Nanobody design against a MarR family regulator

The target is a MarR family winged helix-turn-helix transcriptional regulator from an uncultured Oscillibacter species. The site considered here is mostly helical, with adjoining loops and a short strand, and mixes nonpolar, polar and charged side chains.

Target sequence: MQDNPQAIGRITRCFAQFAVLHRTYLEFCRKALSDDGLSRTEIGLLLALTENCNAANDLCRALPLSKGMVSQALAALQKKELLVIDRSPEDRRVHPISLTPRGEAVVQRLERAASAFLARMMQGVEESEMARAEDTMKKIQQNMEQIKGTL

Starting binder, a 123-residue nanobody (VHH): QVQLQESGGGLVQAGDSLRLSCAASGRTSSINTMGWFRQAPGKEREFVAASGFDEYYADSVKGRFTISRNNAKNTVYLQMNSLKPEDTAVYYCVASSRLFAVLLRRPENVDYWGQGTQVTVSS

Computed backbone of the complex, before any changes:
Amino acid sequence: MQDNPQAIGRITRCFAQFAVLHRTYLEFCRKALSDDGLSRTEIGLLLALTENCNAANDLCRALPLSKGMVSQALAALQKKELLVIDRSPEDRRVHPISLTPRGEAVVQRLERAASAFLARMMQGVEESEMARAEDTMKKIQQNMEQIKGTL
Amino acid sequence: QVQLQESGGGLVQAGDSLRLSCAASGRTSSINTMGWFRQAPGKEREFVAASGFDEYYADSVKGRFTISRNNAKNTVYLQMNSLKPEDTAVYYCVASSRLFAVLLRRPENVDYWGQGTQVTVSS
Repeated sequence: MQDNPQAIGRITRCFAQFAVLHRTYLEFCRKALSDDGLSRTEIGLLLALTENCNAANDLCRALPLSKGMVSQALAALQKKELLVIDRSPEDRRVHPISLTPRGEAVVQRLERAASAFLARMMQGVEESEMARAEDTMKKIQQNMEQIKGTL
Repeated sequence: QVQLQESGGGLVQAGDSLRLSCAASGRTSSINTMGWFRQAPGKEREFVAASGFDEYYADSVKGRFTISRNNAKNTVYLQMNSLKPEDTAVYYCVASSRLFAVLLRRPENVDYWGQGTQVTVSS
């Protein structure tokens, strides 16, 4: 156990690096799907939907986007018939979002783009290094959830 | 070239828990996503859950079922809690080269199917 200033500085630099990586990943996917005419925000939203983030509030928590930006992207994707919002009256606080068959076809193309980018990006990174990084990120995410509970 | 072997099915009472296992053998390096479908009597096969880049659940089981993996053993597990008579079905292990678990919602994206294990939930 340690109060380690070098560790604090290291994680701060990692946050900046992850932000750049995430933005680059979304832009790569957007360019790979240029014929679909999707914005970077819409790409990010579709990727979040592959992870059981299926209501607007969940998307706001999972993405660095305002509620207005999420709402705008949802409306655009629904107009393109890539998703539907369940308007069931049984729970008006939550309107579940699901992919249509057209949306699943787009996600399939996203899968190819994601795979290609990640394969190139992960060159020279050993599996054991990724496993340790994953364990570390899980611990940090758990601490983040505690902090969010106090904000 | 991939064989899937399910285990852990059986007869339980409503409200009980059950854990299914599925081990993959053969050319397992081509497998990226594993998961479960089920088929109730007189109904079509339906997606239950899958684990790939992330986990994805059918709405009917979300919150009650948990999917997990032991990648070293090429094994997927389905922890089924708060079982209902409606969960009665043959449960099929599935595997795919797809990376996104949501894509396994369509049977056409499944590369390999297990033989199935019966789960019966009595009221």

All structures and outcomes here are computed rather than measured, with effects on binding inferred from how well each predicted interface scores. Numbering runs sequentially along each chain and follows no antibody scheme. Every mutant carries swaps in the template, meaning the best binder so far. The first template is the starting design, which cannot be placed on the target with confidence.

Q: What happens with E55S in CDR2 and N109D in CDR3?

A: The mutant scores below the template, so both swaps are dropped. One loop loses a negative charge and the other gains one, but neither design has a reliable placement, so contacts cannot explain the result.

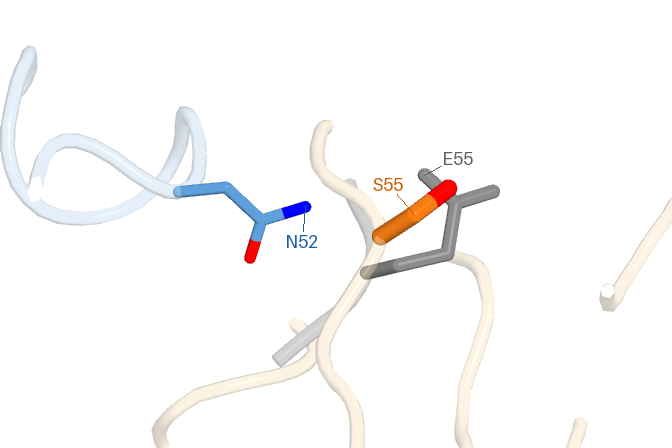
E55S beside target N52, with the old side chain gray, the new one orange and target residues blue. These views use one predicted model apiece and draw its polar contacts as dashes; the discussion ignores those that don't recur across predictions.

Q: How does F100M in CDR3 fare?

A: Predicted affinity is lower, and the binder keeps F100. A flexible, sulfur-containing chain replaces an aromatic ring, though the binding geometry is too uncertain on both sides of the swap to say what is lost.

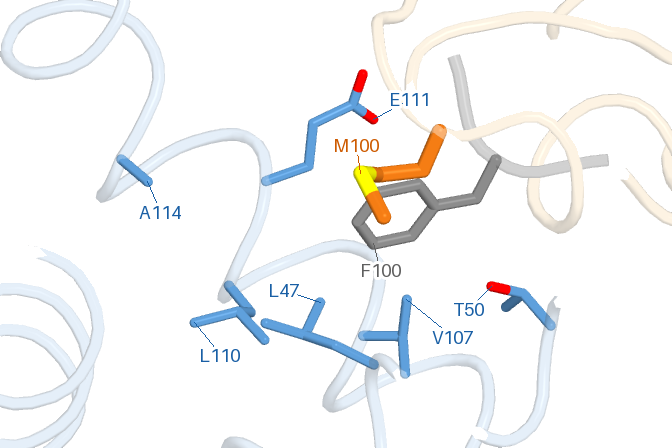
F100M among target L47, T50, V107, L110, E111 and A114.

Q: What does F53W in CDR2 do?

A: It is expected to enhance affinity, and this mutant becomes the template. The binder now has a credible placement, with W53 lying against target A114, S115 and L118. The larger ring plausibly covers this mostly nonpolar helical patch better, although there are no trustworthy phenylalanine contacts to compare.

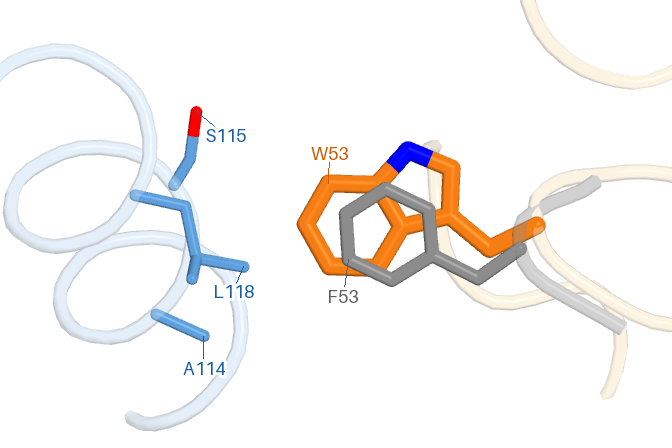
F53W with target A114, S115 and L118.

Q: What about R98Y together with L103I, both in CDR3?

A: The modelled interface deteriorates sharply, and neither swap is kept. In the template, binder R98 forms a salt bridge with target E111 and both touches and hydrogen-bonds to target Q108, while binder L103 rests against target V107 and Q108. The mutant cannot be placed reliably. Tyrosine lacks the positive charge and isoleucine branches closer to the backbone, so either could be responsible.

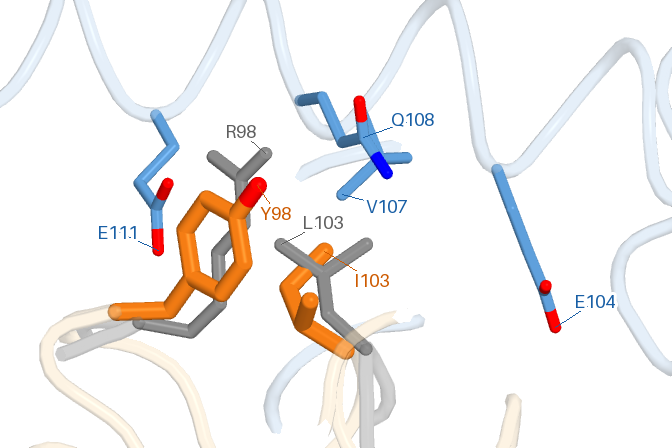
L103I and R98Y, laid onto the earlier design's pose, with target E104, V107, Q108 and E111.

Q: How do V102A and N109Y in CDR3 compare with the template?

A: They score far below it and are discarded. Binder V102 had nestled against target T50 and L99, while binder N109 only grazed target Q108. The mutant has no dependable binding geometry. Alanine may leave a gap or tyrosine may crowd the interface, and the pair does not separate these possibilities.

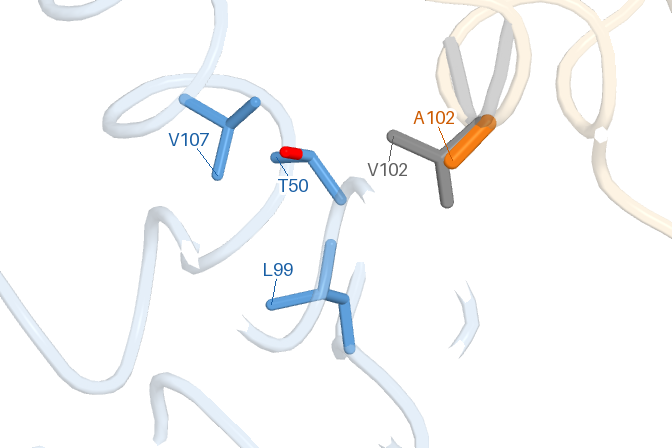
V102A, laid onto the earlier design's pose, with target T50, L99 and V107.

Q: What is the effect of R106W in CDR3?

A: Predicted affinity is about the same, so the template stays. The arginine contacts target P101 and E104, forming a salt bridge with the latter. Tryptophan instead leans on target L99 and E104, and binder N109 gains a hydrogen bond to that glutamate. The new contacts may offset the lost charge pair.

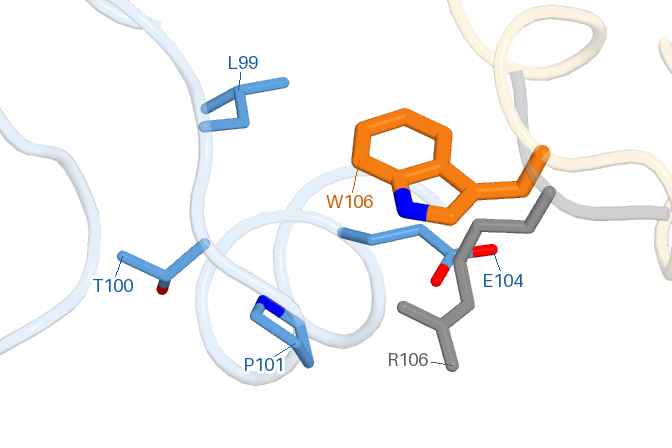
R106W with target L99, T100, P101 and E104.

Q: What comes of F100Y?

A: The mutant scores roughly level with the template and is not adopted. Binder F100 sits among target L47, T50, V107, L110 and E111, with its backbone hydrogen-bonded to E111. Tyrosine keeps all of this except the L110 contact, and binder K62 comes to touch target N52. The patch appears to tolerate a hydroxyl on the ring without rewarding it.

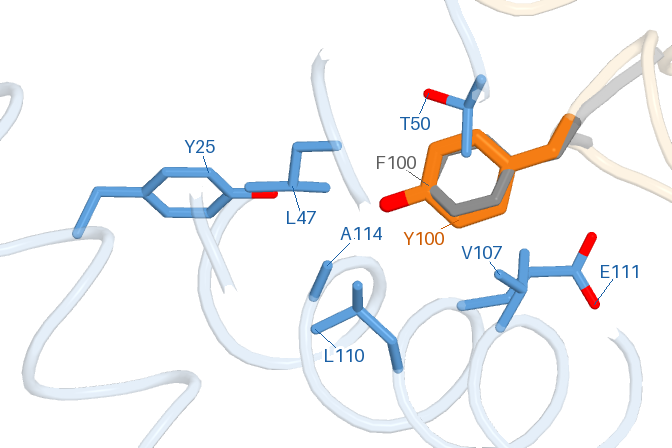
F100Y among target Y25, L47, T50, V107, L110, E111 and A114.

Q: How does E55T in CDR2 fare?

A: The modelled interface is essentially unchanged, and the binder keeps E55. Glutamate only brushes target N52, and threonine makes similarly faint contact with target E51 and N52. In this pose the position seems peripheral.

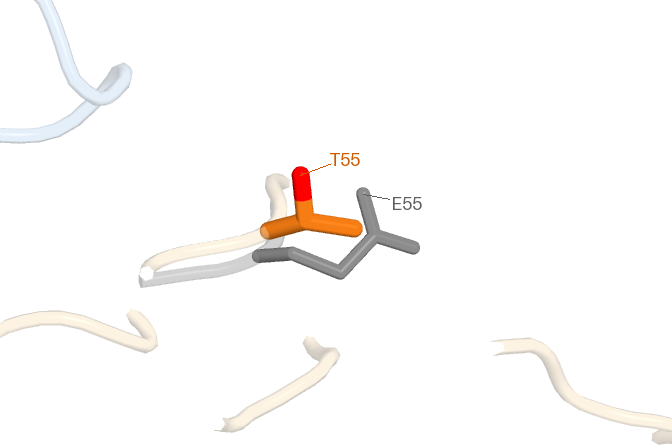
E55T, with no target residue close enough to be drawn.

Q: What happens when D54N in CDR2 is paired with R106S in CDR3?

A: The modelled interface improves greatly, and both swaps join W53 in the template. Binder D54 had held a negative charge close to target E51. The neutral asparagine touches that glutamate and hydrogen-bonds to it and to the backbone of target T50. Binder S106 trades the salt bridge with target E104 for a hydrogen bond and loses contact with target P101. Relief of charge repulsion is a plausible explanation, but neither swap is tested alone.

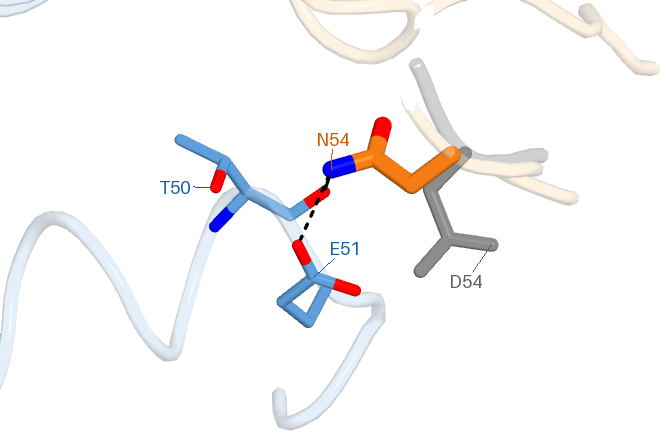
D54N with target T50 and E51.

Q: What about E55T combined with S106R?

A: Predicted affinity hardly moves, so the template stands. Binder T55 skims target T50, E51 and N52, where glutamate reached only N52, and binder R106 restores the salt bridge with target E104. Elsewhere, binder N54 gains a hydrogen bond to target T50 and binder Y57 settles against target N52, while binder R98 loses its hydrogen bond to target Q108. Since arginine returns at no net cost, serine is probably not essential to the preceding gain.

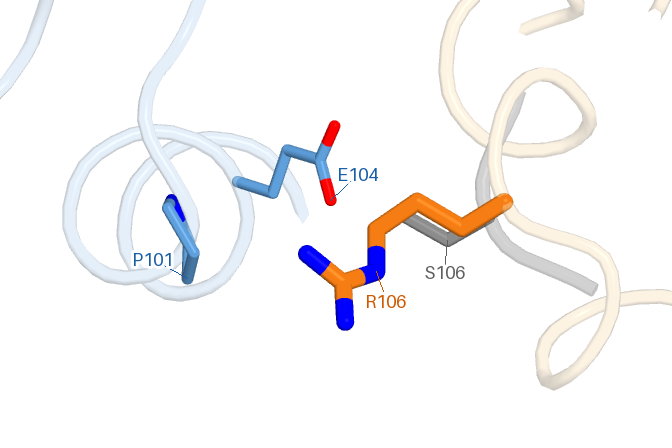
S106R with target P101 and E104.

Q: What do Y57N in CDR2 and F100I in CDR3 do together?

A: They are expected to reduce affinity substantially and are not kept. In the template, binder Y57 hydrogen-bonds through its backbone to target N52, and the binder's F100 ring lies against target L47, T50, V107 and E111. The mutant's position on the target is uncertain. A branched aliphatic chain may substitute poorly for the flat ring, though Y57N could also contribute.

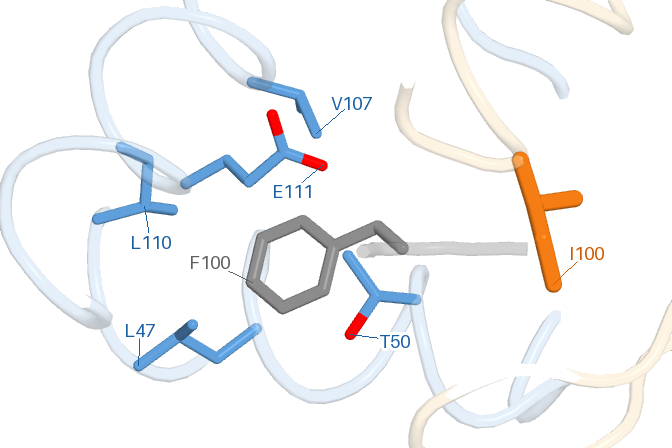
F100I, laid onto the earlier design's pose, with target L47, T50, V107, L110 and E111.

Q: How do R98K and F100L fare?

A: Predicted affinity is much lower, and the template is unchanged. No convincing complex remains to show whether lysine can replace the arginine's bonds to target Q108 and E111, or leucine the ring's contacts around target L47 and V107. Both swaps preserve broad chemical character, which suggests that shape or hydrogen-bonding geometry matters at one or both positions.

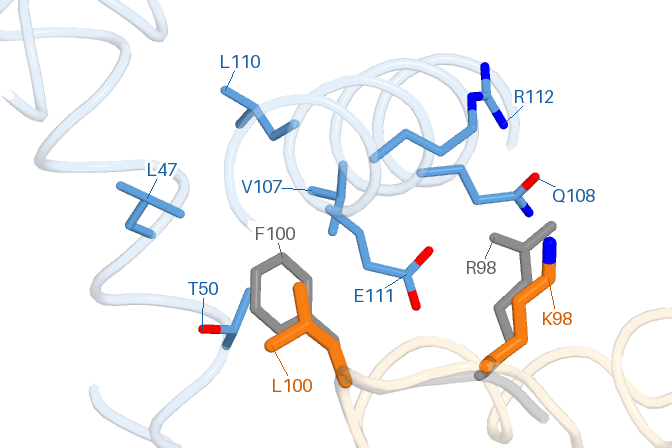
F100L and R98K with target L47, T50, V107, Q108, L110, E111 and R112.

Q: What is the effect of Y57H with L103F?

A: The mutant scores below the template and is set aside. Binder H57 keeps the backbone hydrogen bond to target N52. Binder F103 still meets target V107 and Q108, but touches target E111 in place of E104.

Other contacts rearrange too. Binder N54 exchanges its hydrogen bond to target E51 for one to target T50, and binder D59 and K62 lose theirs to the target's own N54. Binder L99 reaches target S115, and binder R105 forms a salt bridge with target E104. The gains apparently do not cover the losses, but neither swap can be singled out.

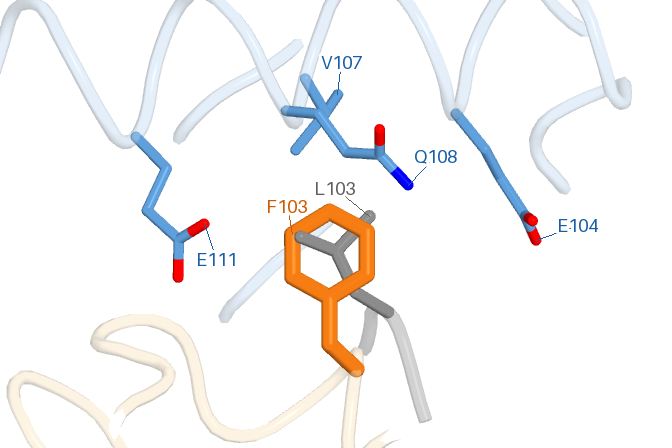
L103F with target E104, V107, Q108 and E111.

Q: What comes of D59S in CDR2 and L103M in CDR3?

A: The modelled interface deteriorates, so neither is carried forward. Binder D59 had hydrogen-bonded to target N54, whereas serine finds no lasting partner. Binder M103 keeps target V107 and Q108 but lets go of E104. Binder R105 gains a salt bridge with that glutamate, yet hydrogen bonds vanish between binder K62 and target N54, and from binder R98 and N109 to target Q108. Loosening in either loop could account for the decline.

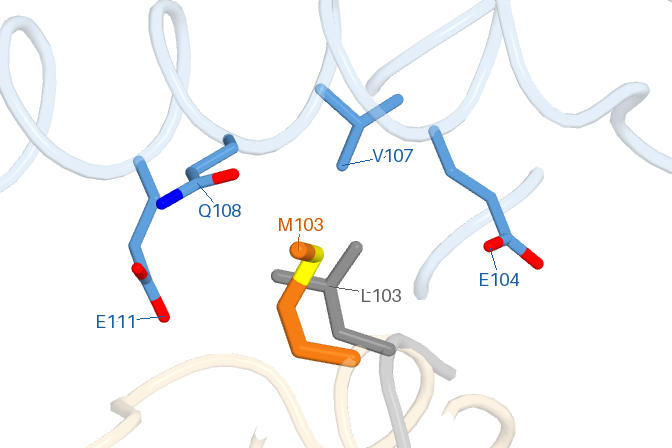
L103M with target E104, V107, Q108 and E111.

Q: What happens with N54G and F100A?

A: This mutant scores far below the template and is dropped. Glycine removes the amide that bonded to target T50 and E51, and alanine removes the ring that met target L47, T50, V107 and E111. The binder can no longer be positioned with confidence, and either loss might explain that.

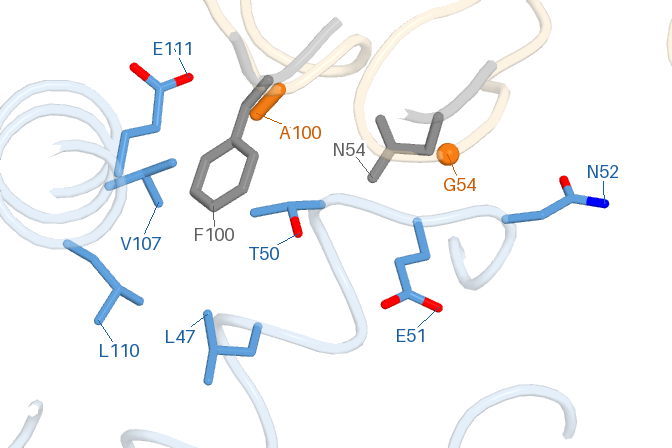
F100A and N54G with target L47, T50, E51, N52, V107, L110 and E111.

Q: How do D59Y and S106W fare?

A: Predicted affinity is higher, and both swaps enter the template. Binder Y59 rests on target P96 in place of the aspartate's hydrogen bond to target N54. Binder W106 covers target L99 and E104, where serine offered a hydrogen bond to E104. Binder K62 gains a salt bridge with target D58 and binder N109 a hydrogen bond to target E104, while binder N54 loses its hydrogen bonds to target E51 and the T50 backbone.

Aromatic rings often stack well on proline, which may help here. Tryptophan at binder position 106 was neutral earlier, but against arginine and in another template, so the credit belongs to the pair.

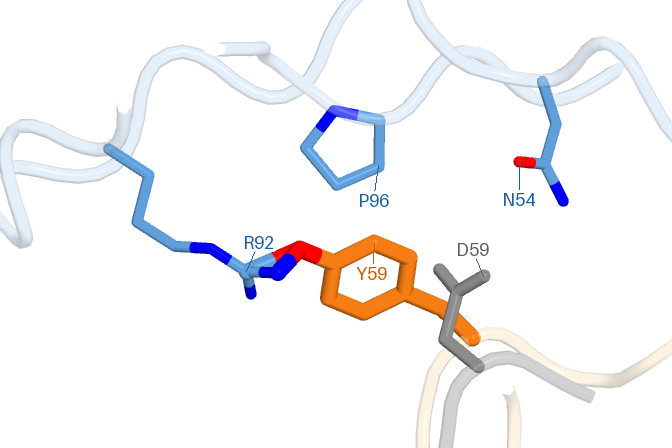
D59Y with target N54, R92 and P96.

Q: What do R98Q and F100R do together?

A: They are expected to reduce affinity greatly, and the template stays. Binder Q98 makes no consistent contact, giving up the arginine's hold on target Q108 and E111. The pose shifts, and binder R100 leaves the nonpolar patch to form salt bridges with target E51 and E111, hydrogen-bond to target S115 and lie against S115 and L118.

Binder W53 loses target A114 and S115, and binder N54 loses target E51. Binder K62, V102 and R105 gain contacts with target N52, E111 and E104, respectively. New salt bridges seem a poor exchange for the original fit.

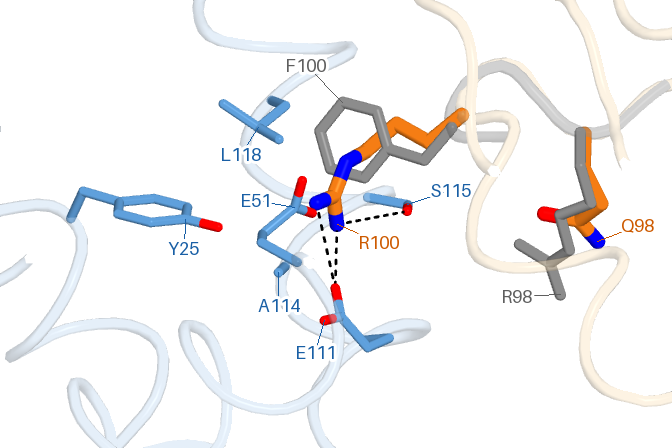
F100R and R98Q, with the old binder laid onto the new pose, near target Y25, E51, E111, A114, S115 and L118.

The best design overall carries F53W, D54N, D59Y and R106W, the last reached by way of serine. It scores far above the starting design, and its interface is predicted with confidence.

Final sequence: QVQLQESGGGLVQAGDSLRLSCAASGRTSSINTMGWFRQAPGKEREFVAASGWNEYYAYSVKGRFTISRNNAKNTVYLQMNSLKPEDTAVYYCVASSRLFAVLLRWPENVDYWGQGTQVTVSS

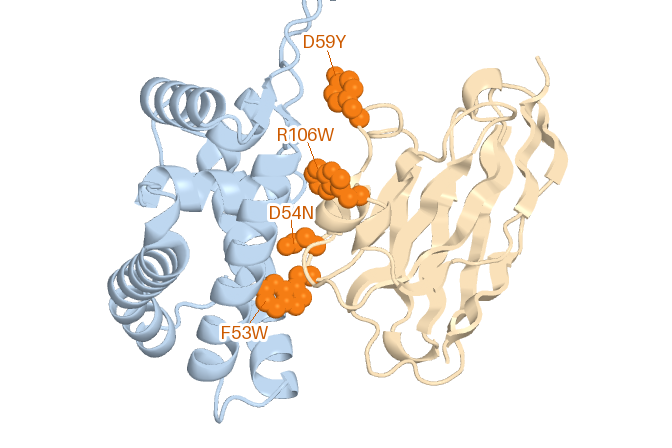
The whole final complex, with the target pale blue, the binder pale orange and side chains that differ from the start as orange spheres.

In CDR3, the predictions favor an aromatic ring at binder position 100, phenylalanine or about equally tyrosine, against target L47, T50 and V107. Around it they favor keeping binder R98 for target Q108 and E111, binder V102 for target T50 and L99, and binder L103 for target E104, V107 and Q108, although these three were only changed in paired swaps. Binder position 106 is more permissive, meeting target E104 as arginine, serine or tryptophan, with binder N109 adding hydrogen bonds nearby.

In CDR2, they favor tryptophan at position 53 on target A114, S115 and L118, the only gain traced to a single swap. Paired swaps support a neutral amide at binder position 54 beside target E51 and tyrosine at 59 against target P96. The backbone of binder Y57 holds target N52, and framework residue K62 reaches target N52, N54 and D58. The predictions argue against an acidic side chain facing target E51, against losing the ring at binder position 100, and against trading well-fitted nonpolar contacts for extra charge pairs.